How does a protein grip a surface where hydrophobic side chains lie among acidic ones, mostly on loops? It has to cover the nonpolar groups without stripping the carboxylates of water and leaving them unpaired. That is the problem posed by this site on a blue (type 1) copper domain-containing protein from Bdellovibrionales, and the binder is a nanobody. Nothing here is measured at the bench: the structures and all effects on binding come from computation.

Target sequence: MKYAILVCLMFSAHVQAGEHTVTQKDKKFSQTEIKIKVGDSISFKNDEKDVTHNVYSLGPTNEFELKSQAPGEVSKVEFKKPGTTDVECAIHTGMKLKVTVEK

Starting nanobody: QVQLQESGGGLVQAGGSLRLSCAASGSTSSILRIGWYRQAPGKEREFVAGIRGDGRLQYADSVKGRFTISRDNDTVYLQMNSLKPEDTAVYYCAAVEPDSRRPGGLSYYWGQGTQVTVSS

Predicted complex (target, then binder):
């Protein structure tokens, strides 16, 4: 009898009034997309052991750059405008999280 | 490492058109986005339109359908049609690229700006 244990990595997104969490590990975001409301925040947690990230958005809305984010650092970003943006890493090309901000 | 020079601004009546140009020189092969921002008196600088390094076009909602961004070699153009008085601003060409001196950082390069004035 064969048992395949599918390990579903369910990162806890503790949804409080307008707060979300996204982690970076193994040079990936914990999700490929997230939908949030205008005024919500995302906390970006660098969950790497030994890898630095720079998480950024070039818009067209909600532009930001976290700058150098060392392992264990958490950086909170408020998304103030509706729209969709790709959040990326300036160090690791191909890391991408689609953020859709709904009214 | 990127130098940007805008041209094409001026005074135009509402409903009119202008075409802005941005000549980019220096090292342009690593640009993550090149495009336009604007700043009206008493307001914060805002994004208008841009071309990502992979060719994606980006527009602010306020200009969609009226403005068209395009690129020919090292020159980026902003065709502005159906201009409104609220489009009055200084328009800045801007480029974003990886910062070679701060690994993992982003560098922003700005032109000096060109005035667009739309009168009613």
């Amino acid at each position: 009898m064969k048992y395949a244990i599918l390990v579903c990595l369910m990162f806890s997104a503790h949804v409080q009034a307008g707060e979300h969490t996204v982690t970076q590990k193994d040079k990936k975001f914990s999700q490929t997309e997230i939908k949030i409301k205008v005024g919500d925040s995302i906390s970006f947690k660098n969950d790497e052991k030994d890898v630095t990230h720079n998480v950024y958005s070039l818009g067209p809305t909600n532009e930001f750059e976290l700058k150098s984010q060392a392992p264990g650092e958490v950086s909170k970003v408020e998304f103030k405008k509706p729209g969709t943006t790709d959040v990326e890493c300036a160090i690791h090309t191909g890391m991408k999280l689609k953020v859709t901000v709904e009214k | 490492q990127v130098q940007l020079q805008e041209s094409g601004g001026g005074l135009v009546q509402a409903g009119g058109s202008l075409r802005l140009s941005c000549a980019a020189s220096g090292s342009t092969s690593s640009i993550l986005r090149i495009g336009w921002y604007r700043q009206a008196p008493g307001k914060e600088r805002e994004f208008v339109a841009g071309i990502r390094g992979d060719g994606r076009l980006q527009y602010a909602d306020s200009v969609k359908g009226r403005f068209t961004i395009s690129r020919d070699n090292d020159t980026v153009y902003l065709q502005m049609n159906s201009l409104k008085p609220e489009d009055t601003a200084v328009y800045y060409c801007a480029a974003v690229e990886p910062d070679s001196r701060r690994p993992g950082g982003l560098s922003y390069y700005w032109g000096q700006g060109t005035q667009v004035t739309v009168s009613s």

Residues are numbered sequentially along each chain, not by an antibody scheme. Every edit is in the binder, and each variant is built from and compared with the incumbent, the best design so far.

What happens when Arg52Asn and Arg56Leu are made together in CDR2?

Prediction: Predicted affinity is far lower, and the starting design stays. Binder Arg52 lies against target Leu58 and pairs with target Glu88, while binder Arg56 forms salt bridges to target Asp86 and Glu88, close to the like charge of target Lys96. With both arginines gone, the binder cannot be placed reliably. Losing both cations beside an acidic patch may be too much, but neither edit is isolated.

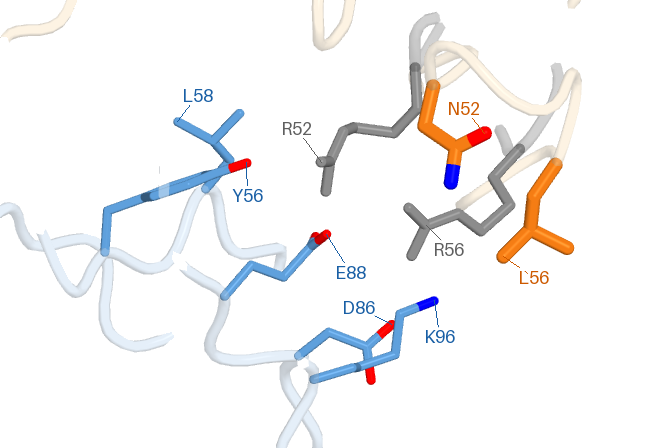
Arg52Asn and Arg56Leu, with old side chains in gray, new ones in orange, and target residues including Leu58, Asp86 and Glu88 in blue. Each close-up shows one of several predicted models, with close polar atoms joined by dashes; the text goes by what most predictions agree on, which may be fewer bonds.

How does Leu32Trp in CDR1 fare?

Prediction: It lowers predicted affinity and is dropped. The leucine only grazes target Tyr56 and Leu58, whereas tryptophan rests against target Tyr56 and Ala90. The added contact does not explain the loss.

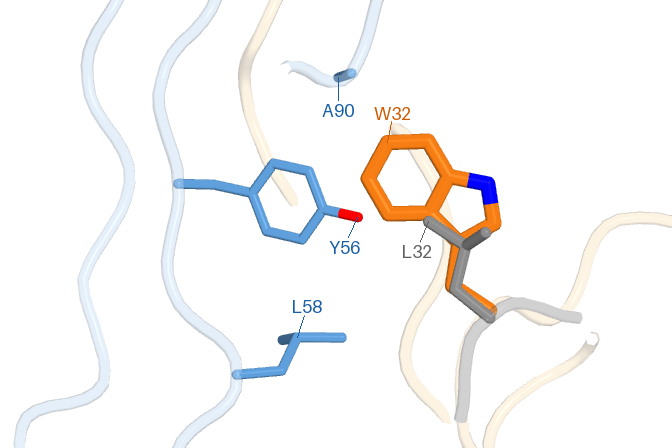
Leu32Trp beside target Tyr56, Leu58 and Ala90.

What follows from pairing Arg33Met in CDR1 with Arg52His in CDR2?

Prediction: The pair is discarded, with much lower predicted affinity. Binder Arg33 lies against target Leu58, hydrogen-bonds to its backbone and forms a salt bridge with target Glu63. Methionine can supply neither polar interaction, and a mostly neutral histidine is unlikely to keep the bridge to target Glu88. No trustworthy complex emerges, and the blame cannot be divided.

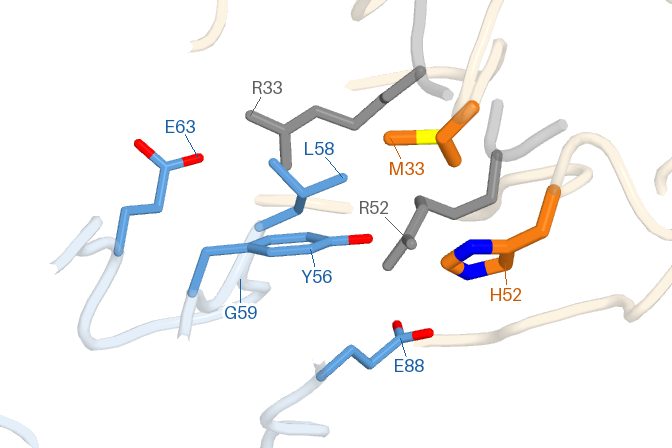
Arg33Met and Arg52His with target Leu58, Glu63 and Glu88.

What do two aromatic edits, Arg56Tyr in CDR2 and Leu106Phe in CDR3, do?

Prediction: They leave predicted affinity far lower, and neither is kept. Tyrosine removes the charge facing target Asp86 and Glu88. Phenylalanine replaces a leucine that nestles among target Tyr56, Glu65 and Ala90 and hydrogen-bonds through its backbone to that glutamate. Lost charge and altered shape could both matter, but the new binding geometry is too uncertain to tell.

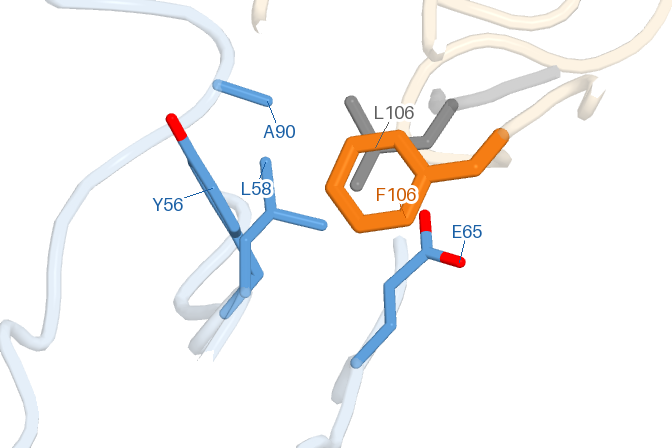
Leu106Phe among target Tyr56, Leu58, Glu65 and Ala90.

What is the effect of Tyr108Phe in CDR3?

Prediction: Predicted affinity is essentially unchanged, so tyrosine stays. Either ring merely brushes target Leu58, which suggests that the hydroxyl contributes little in this design.

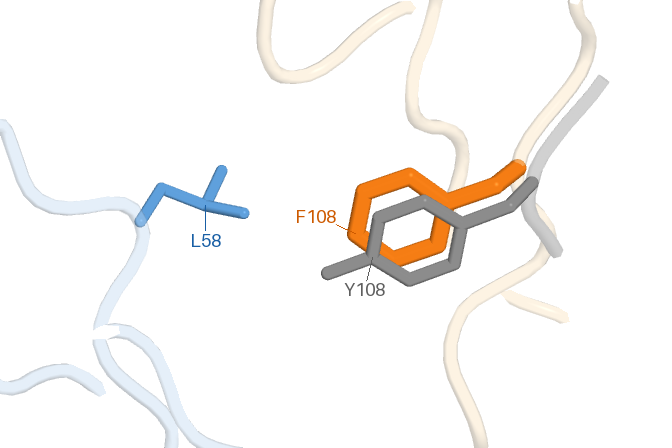
Tyr108Phe near target Leu58.

How does the binder respond to Leu32Asn in CDR1 with Arg52Ile in CDR2?

Prediction: Much lower predicted affinity rules this variant out. Binder Asn32 gains a hydrogen bond to target Tyr56, and binder Asp54 a salt bridge to target Lys96. Binder Ile52, however, makes no lasting contact, giving up both target Leu58 and Glu88. The new polar contacts apparently cannot offset the costs, to which either edit may contribute.

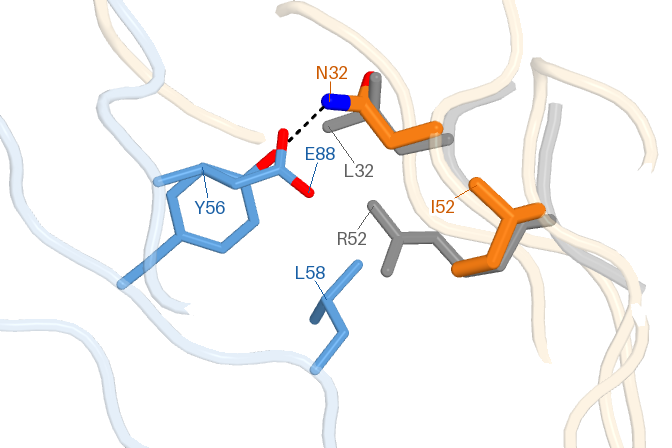
Leu32Asn and Arg52Ile with target Tyr56, Leu58 and Glu88.

What comes of Arg33Lys in CDR1 together with Pro98Phe in CDR3?

Prediction: Predicted affinity is higher, and this variant becomes the incumbent. Lysine preserves the arginine's packing and backbone hydrogen bond with target Leu58, along with the bridge to target Glu63. Where proline had no stable contact, phenylalanine covers target Ala90 and Ile91. Binder Leu32 also settles against target Tyr56 and Leu58. Extra nonpolar burial is a plausible cause, though the two edits share the result.

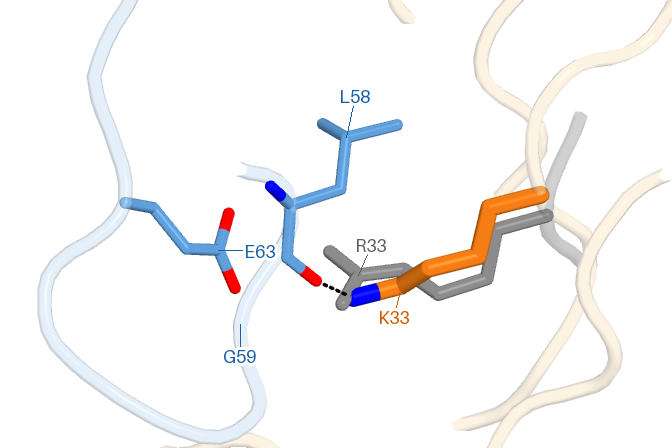
Arg33Lys beside target Leu58, Gly59 and Glu63.

What does Arg52Glu do in CDR2?

Prediction: It makes predicted affinity far lower and is not kept. The arginine hydrogen-bonds to target Tyr56, leans on target Leu58 and pairs with target Glu88. Glutamate instead brings a negative charge close to that carboxylate. Repulsion probably unsettles the wider interface, since binder Leu32 leaves target Leu58 and binder Lys33 loses its bridge to target Glu63.

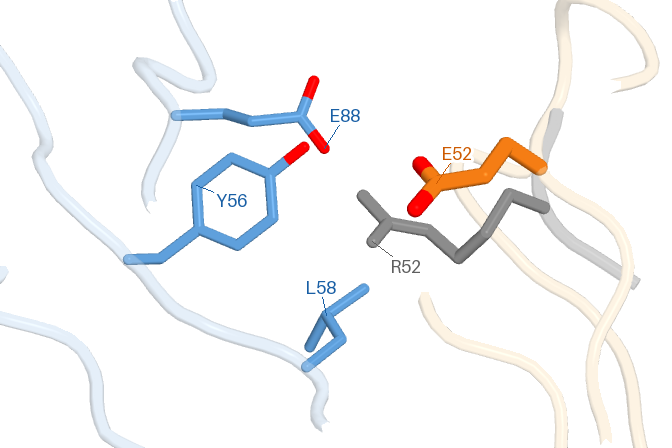
Arg52Glu with target Tyr56, Leu58 and Glu88.

How does Phe98Leu in CDR3 compare with the incumbent?

Prediction: The two are about level in predicted affinity, and phenylalanine remains. Leucine keeps target Ala90 but not Ile91, so a smaller hydrophobe seems adequate. Elsewhere, binder Gln58 meets target Pro60, binder Arg52 loses its hydrogen bond to target Tyr56, and binder Arg56 loses its bridge to target Glu88.

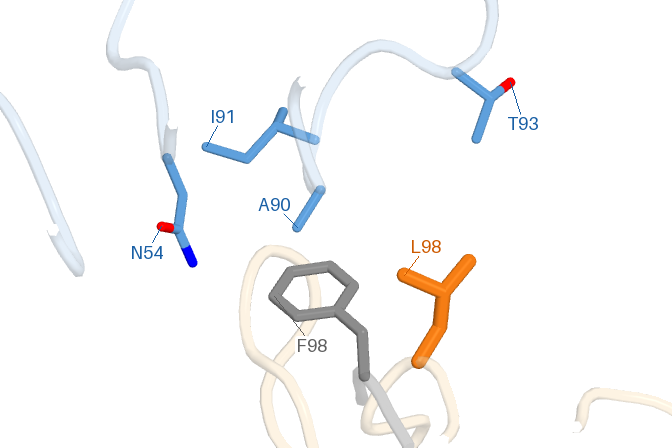
Phe98Leu near target Ala90, Ile91 and Thr93.

What results from Gly105Ser in CDR3?

Prediction: Higher predicted affinity makes this the new incumbent. Serine, like glycine, only skims target Asn54 and Glu65, so its own contacts do not explain the gain. Binder Gln58 now rests on target Pro60, and binder Phe98 reaches target Thr93. Meanwhile, binder Leu32 and Arg52 give up their interactions with target Tyr56, and binder Arg56 its bridge to target Glu88. Serine allows fewer backbone conformations than glycine and may steady the loop.

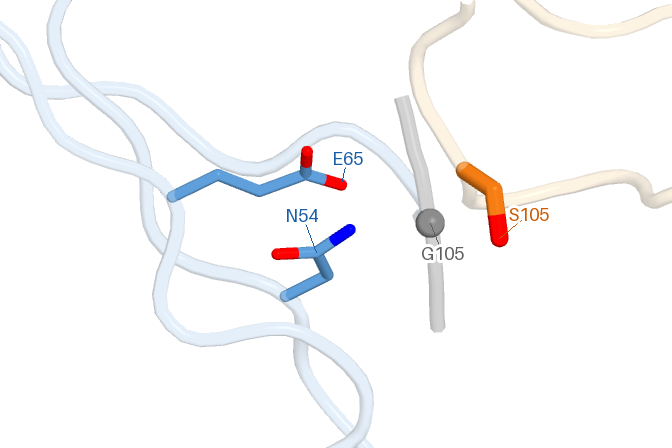
Gly105Ser beside target Asn54 and Glu65.

And what of Phe98Gly in the same loop?

Prediction: Predicted affinity is lower, so the incumbent stands. The ring covers target Ala90 and Thr93, whereas glycine holds no persistent contact. Binder Leu106 picks up target Ala90, apparently without making good the loss. This single edit supports a role for a nonpolar side chain at binder position 98, although added flexibility could also contribute.

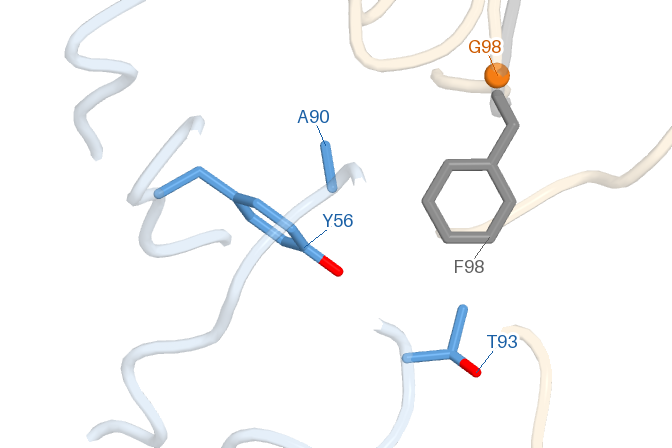
Phe98Gly with target Tyr56, Ala90 and Thr93.

What happens when CDR3 takes both Leu106Phe and Tyr108Gly?

Prediction: The result is lower predicted affinity, and both edits are dropped. Binder Phe106 lies against target Tyr56, Glu65 and Ala90 but lacks the leucine's backbone hydrogen bond to that glutamate. Glycine removes the tyrosine's faint contact with target Leu58 and Glu63, and binder Phe98 leaves target Thr93. Either the bulkier ring or the more flexible backbone might shift the loop.

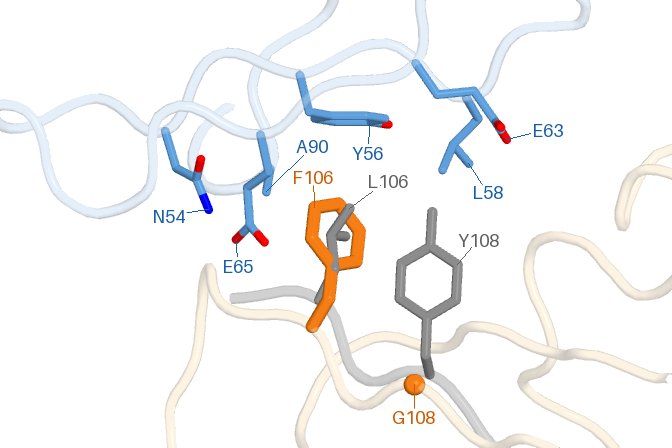
Leu106Phe and Tyr108Gly among target Tyr56, Leu58, Glu63, Glu65 and Ala90.

How do Lys33Ser in CDR1 and Leu106Arg in CDR3 fare together?

Prediction: Far lower predicted affinity leaves the incumbent in place. Serine is uncharged and probably too short to span target Leu58 and Glu63 as lysine does. Arginine might in principle pair with target Glu65, but it replaces a leucine fitted against that residue and target Tyr56. The variant has no dependable docked arrangement, so both explanations remain inferences.

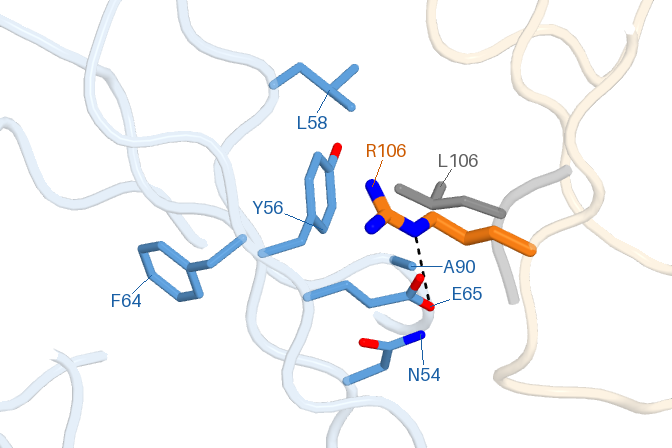
Leu106Arg near target Tyr56, Phe64, Glu65 and Ala90.

What is the effect of Val96Thr with Glu97Thr, neighbours in CDR3?

Prediction: Predicted affinity comes out higher, and both edits join the incumbent. Binder Thr96, similar to valine in shape, still touches target Leu58, and binder position 97 has no regular contact before or after. The gains appear further along the loop, where binder Leu106 meets target Ala90 and binder Tyr108 hydrogen-bonds to target Glu65. A reseated loop or one less negative charge near an acidic surface could be responsible, but neither edit is tested alone.

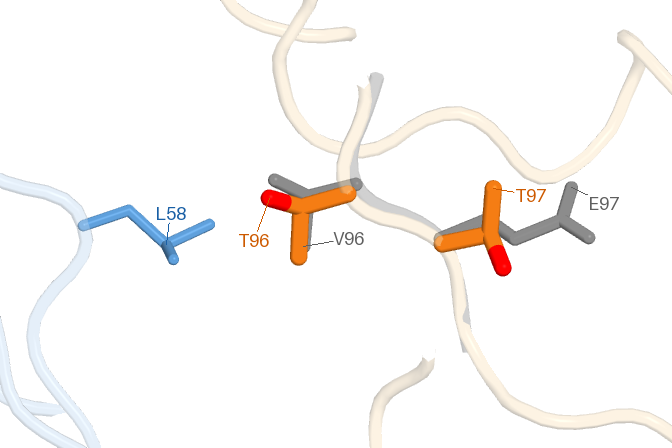
Val96Thr and Glu97Thr with target Leu58.

What follows from Lys33Asn in CDR1 and Thr96Gln in CDR3?

Prediction: The variant is set aside, its predicted affinity much lower. Both amides still touch target Leu58, but binder Asn33 has neither the hydrogen bond to its backbone nor the bridge to target Glu63. Binder Leu32 and Phe98 also lose target Leu58 and Thr93, respectively. A bridge from binder Arg56 to target Glu88 and a hydrogen bond from binder Gln58 to target Asp86 do not compensate. Losing the lysine's polar contacts is a likely cause, though glutamine may add a cost.

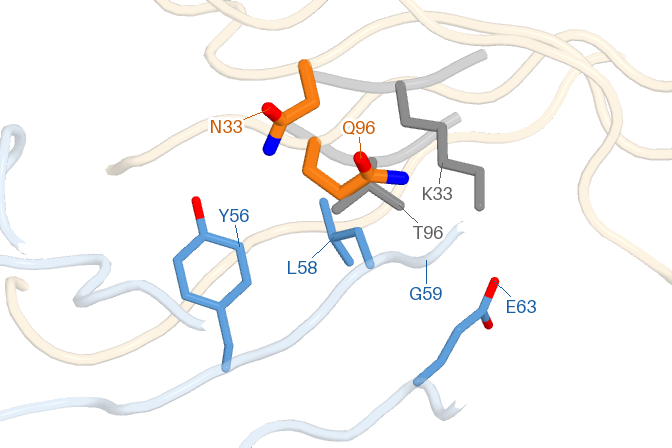
Lys33Asn and Thr96Gln beside target Leu58, Gly59 and Glu63.

How does the binder respond to Arg52Leu in CDR2?

Prediction: Predicted affinity hardly moves, and arginine is retained. Leucine gives up the bridge to target Glu88 but stays against target Leu58, whose backbone gains a hydrogen bond from binder Gln58. Binder Leu32 slips off target Leu58, and binder Phe98 off target Thr93. The bridge thus seems dispensable in this design when packing is preserved, something the earlier isoleucine and glutamate did not achieve.

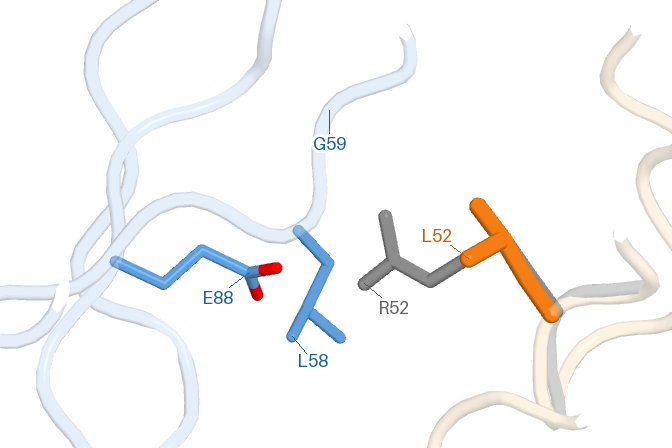
Arg52Leu with target Leu58, Gly59 and Glu88.

What does Phe98Trp do in CDR3?

Prediction: It leaves predicted affinity about the same and is not adopted. Both rings cover target Ala90 and Thr93, while binder Leu106 loses its contact with that alanine. The larger ring finds no new partner, which may be why it adds nothing.

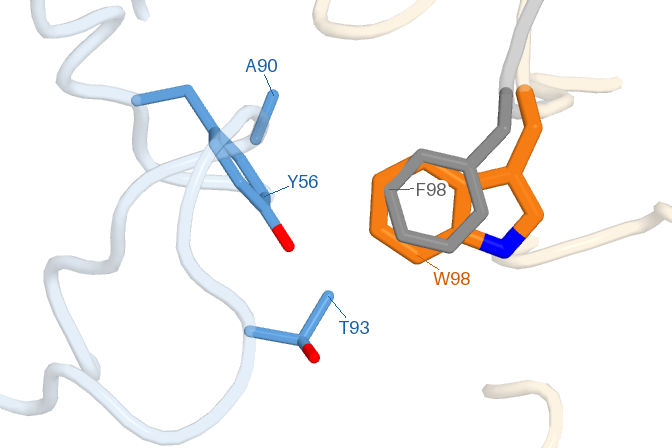
Phe98Trp near target Tyr56, Ala90 and Thr93.

What comes of Arg56Lys in CDR2?

Prediction: There is no appreciable change in predicted affinity, and the incumbent stays. Arginine forms a salt bridge with target Asp86, which lysine scarcely reaches. That particular bridge seems to matter little, although a nearby positive charge may still help.

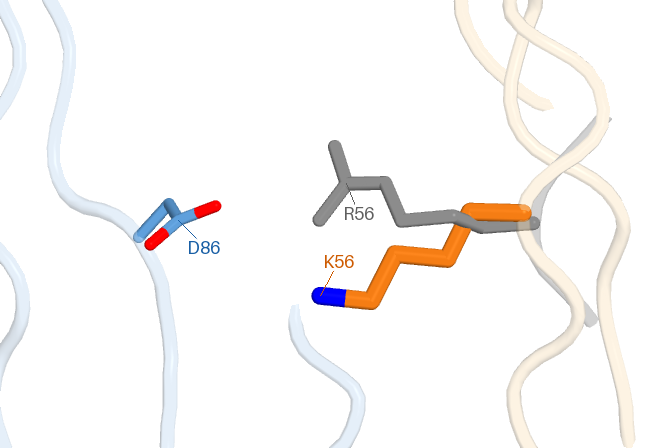
Arg56Lys beside target Asp86.

The best design overall carries Arg33Lys, Val96Thr, Glu97Thr, Pro98Phe and Gly105Ser. Its predicted affinity is far higher than that of the starting nanobody, and its interface is modelled with confidence.

Final nanobody: QVQLQESGGGLVQAGGSLRLSCAASGSTSSILKIGWYRQAPGKEREFVAGIRGDGRLQYADSVKGRFTISRDNDTVYLQMNSLKPEDTAVYYCAATTFDSRRPGSLSYYWGQGTQVTVSS

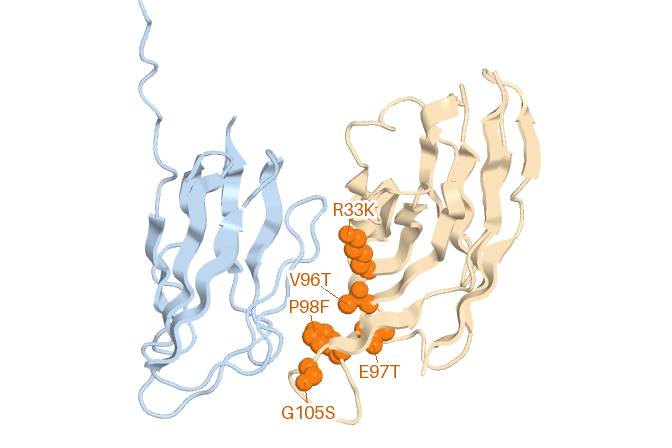
The whole final complex, with the target in pale blue, the binder in pale orange and the side chains that differ from the start as orange spheres.

For this target, the predictions favor a binder that surrounds target Leu58 while giving the nearby acids polar partners. Binder positions 32, 33, 52 and 96 gather around that leucine. Position 33 appears to need a long cation, lysine or arginine, that reaches both the leucine's backbone and target Glu63, although it loses its charge only in paired edits. Binder position 52 accepts arginine or leucine, and position 56 arginine or lysine. Several unedited binder residues complete the interface: Tyr37 hydrogen-bonds to target Glu63, Phe47 and Gln58 lie against target Pro60, and the Gly104 backbone bonds to target Asn54.

In the binder's CDR3, the predictions favor a hydrophobe at 98 over target Ala90, with leucine, phenylalanine and tryptophan about equal. They also favor serine at 105, the threonine pair at 96 and 97, and leucine at 106, whose backbone joins binder Tyr108 in hydrogen-bonding to target Glu65. They weigh against an acid at binder position 52, tryptophan at 32 and glycine at 98, and against combinations that remove both CDR2 arginines, neutralize position 33 or put a larger side chain at 106.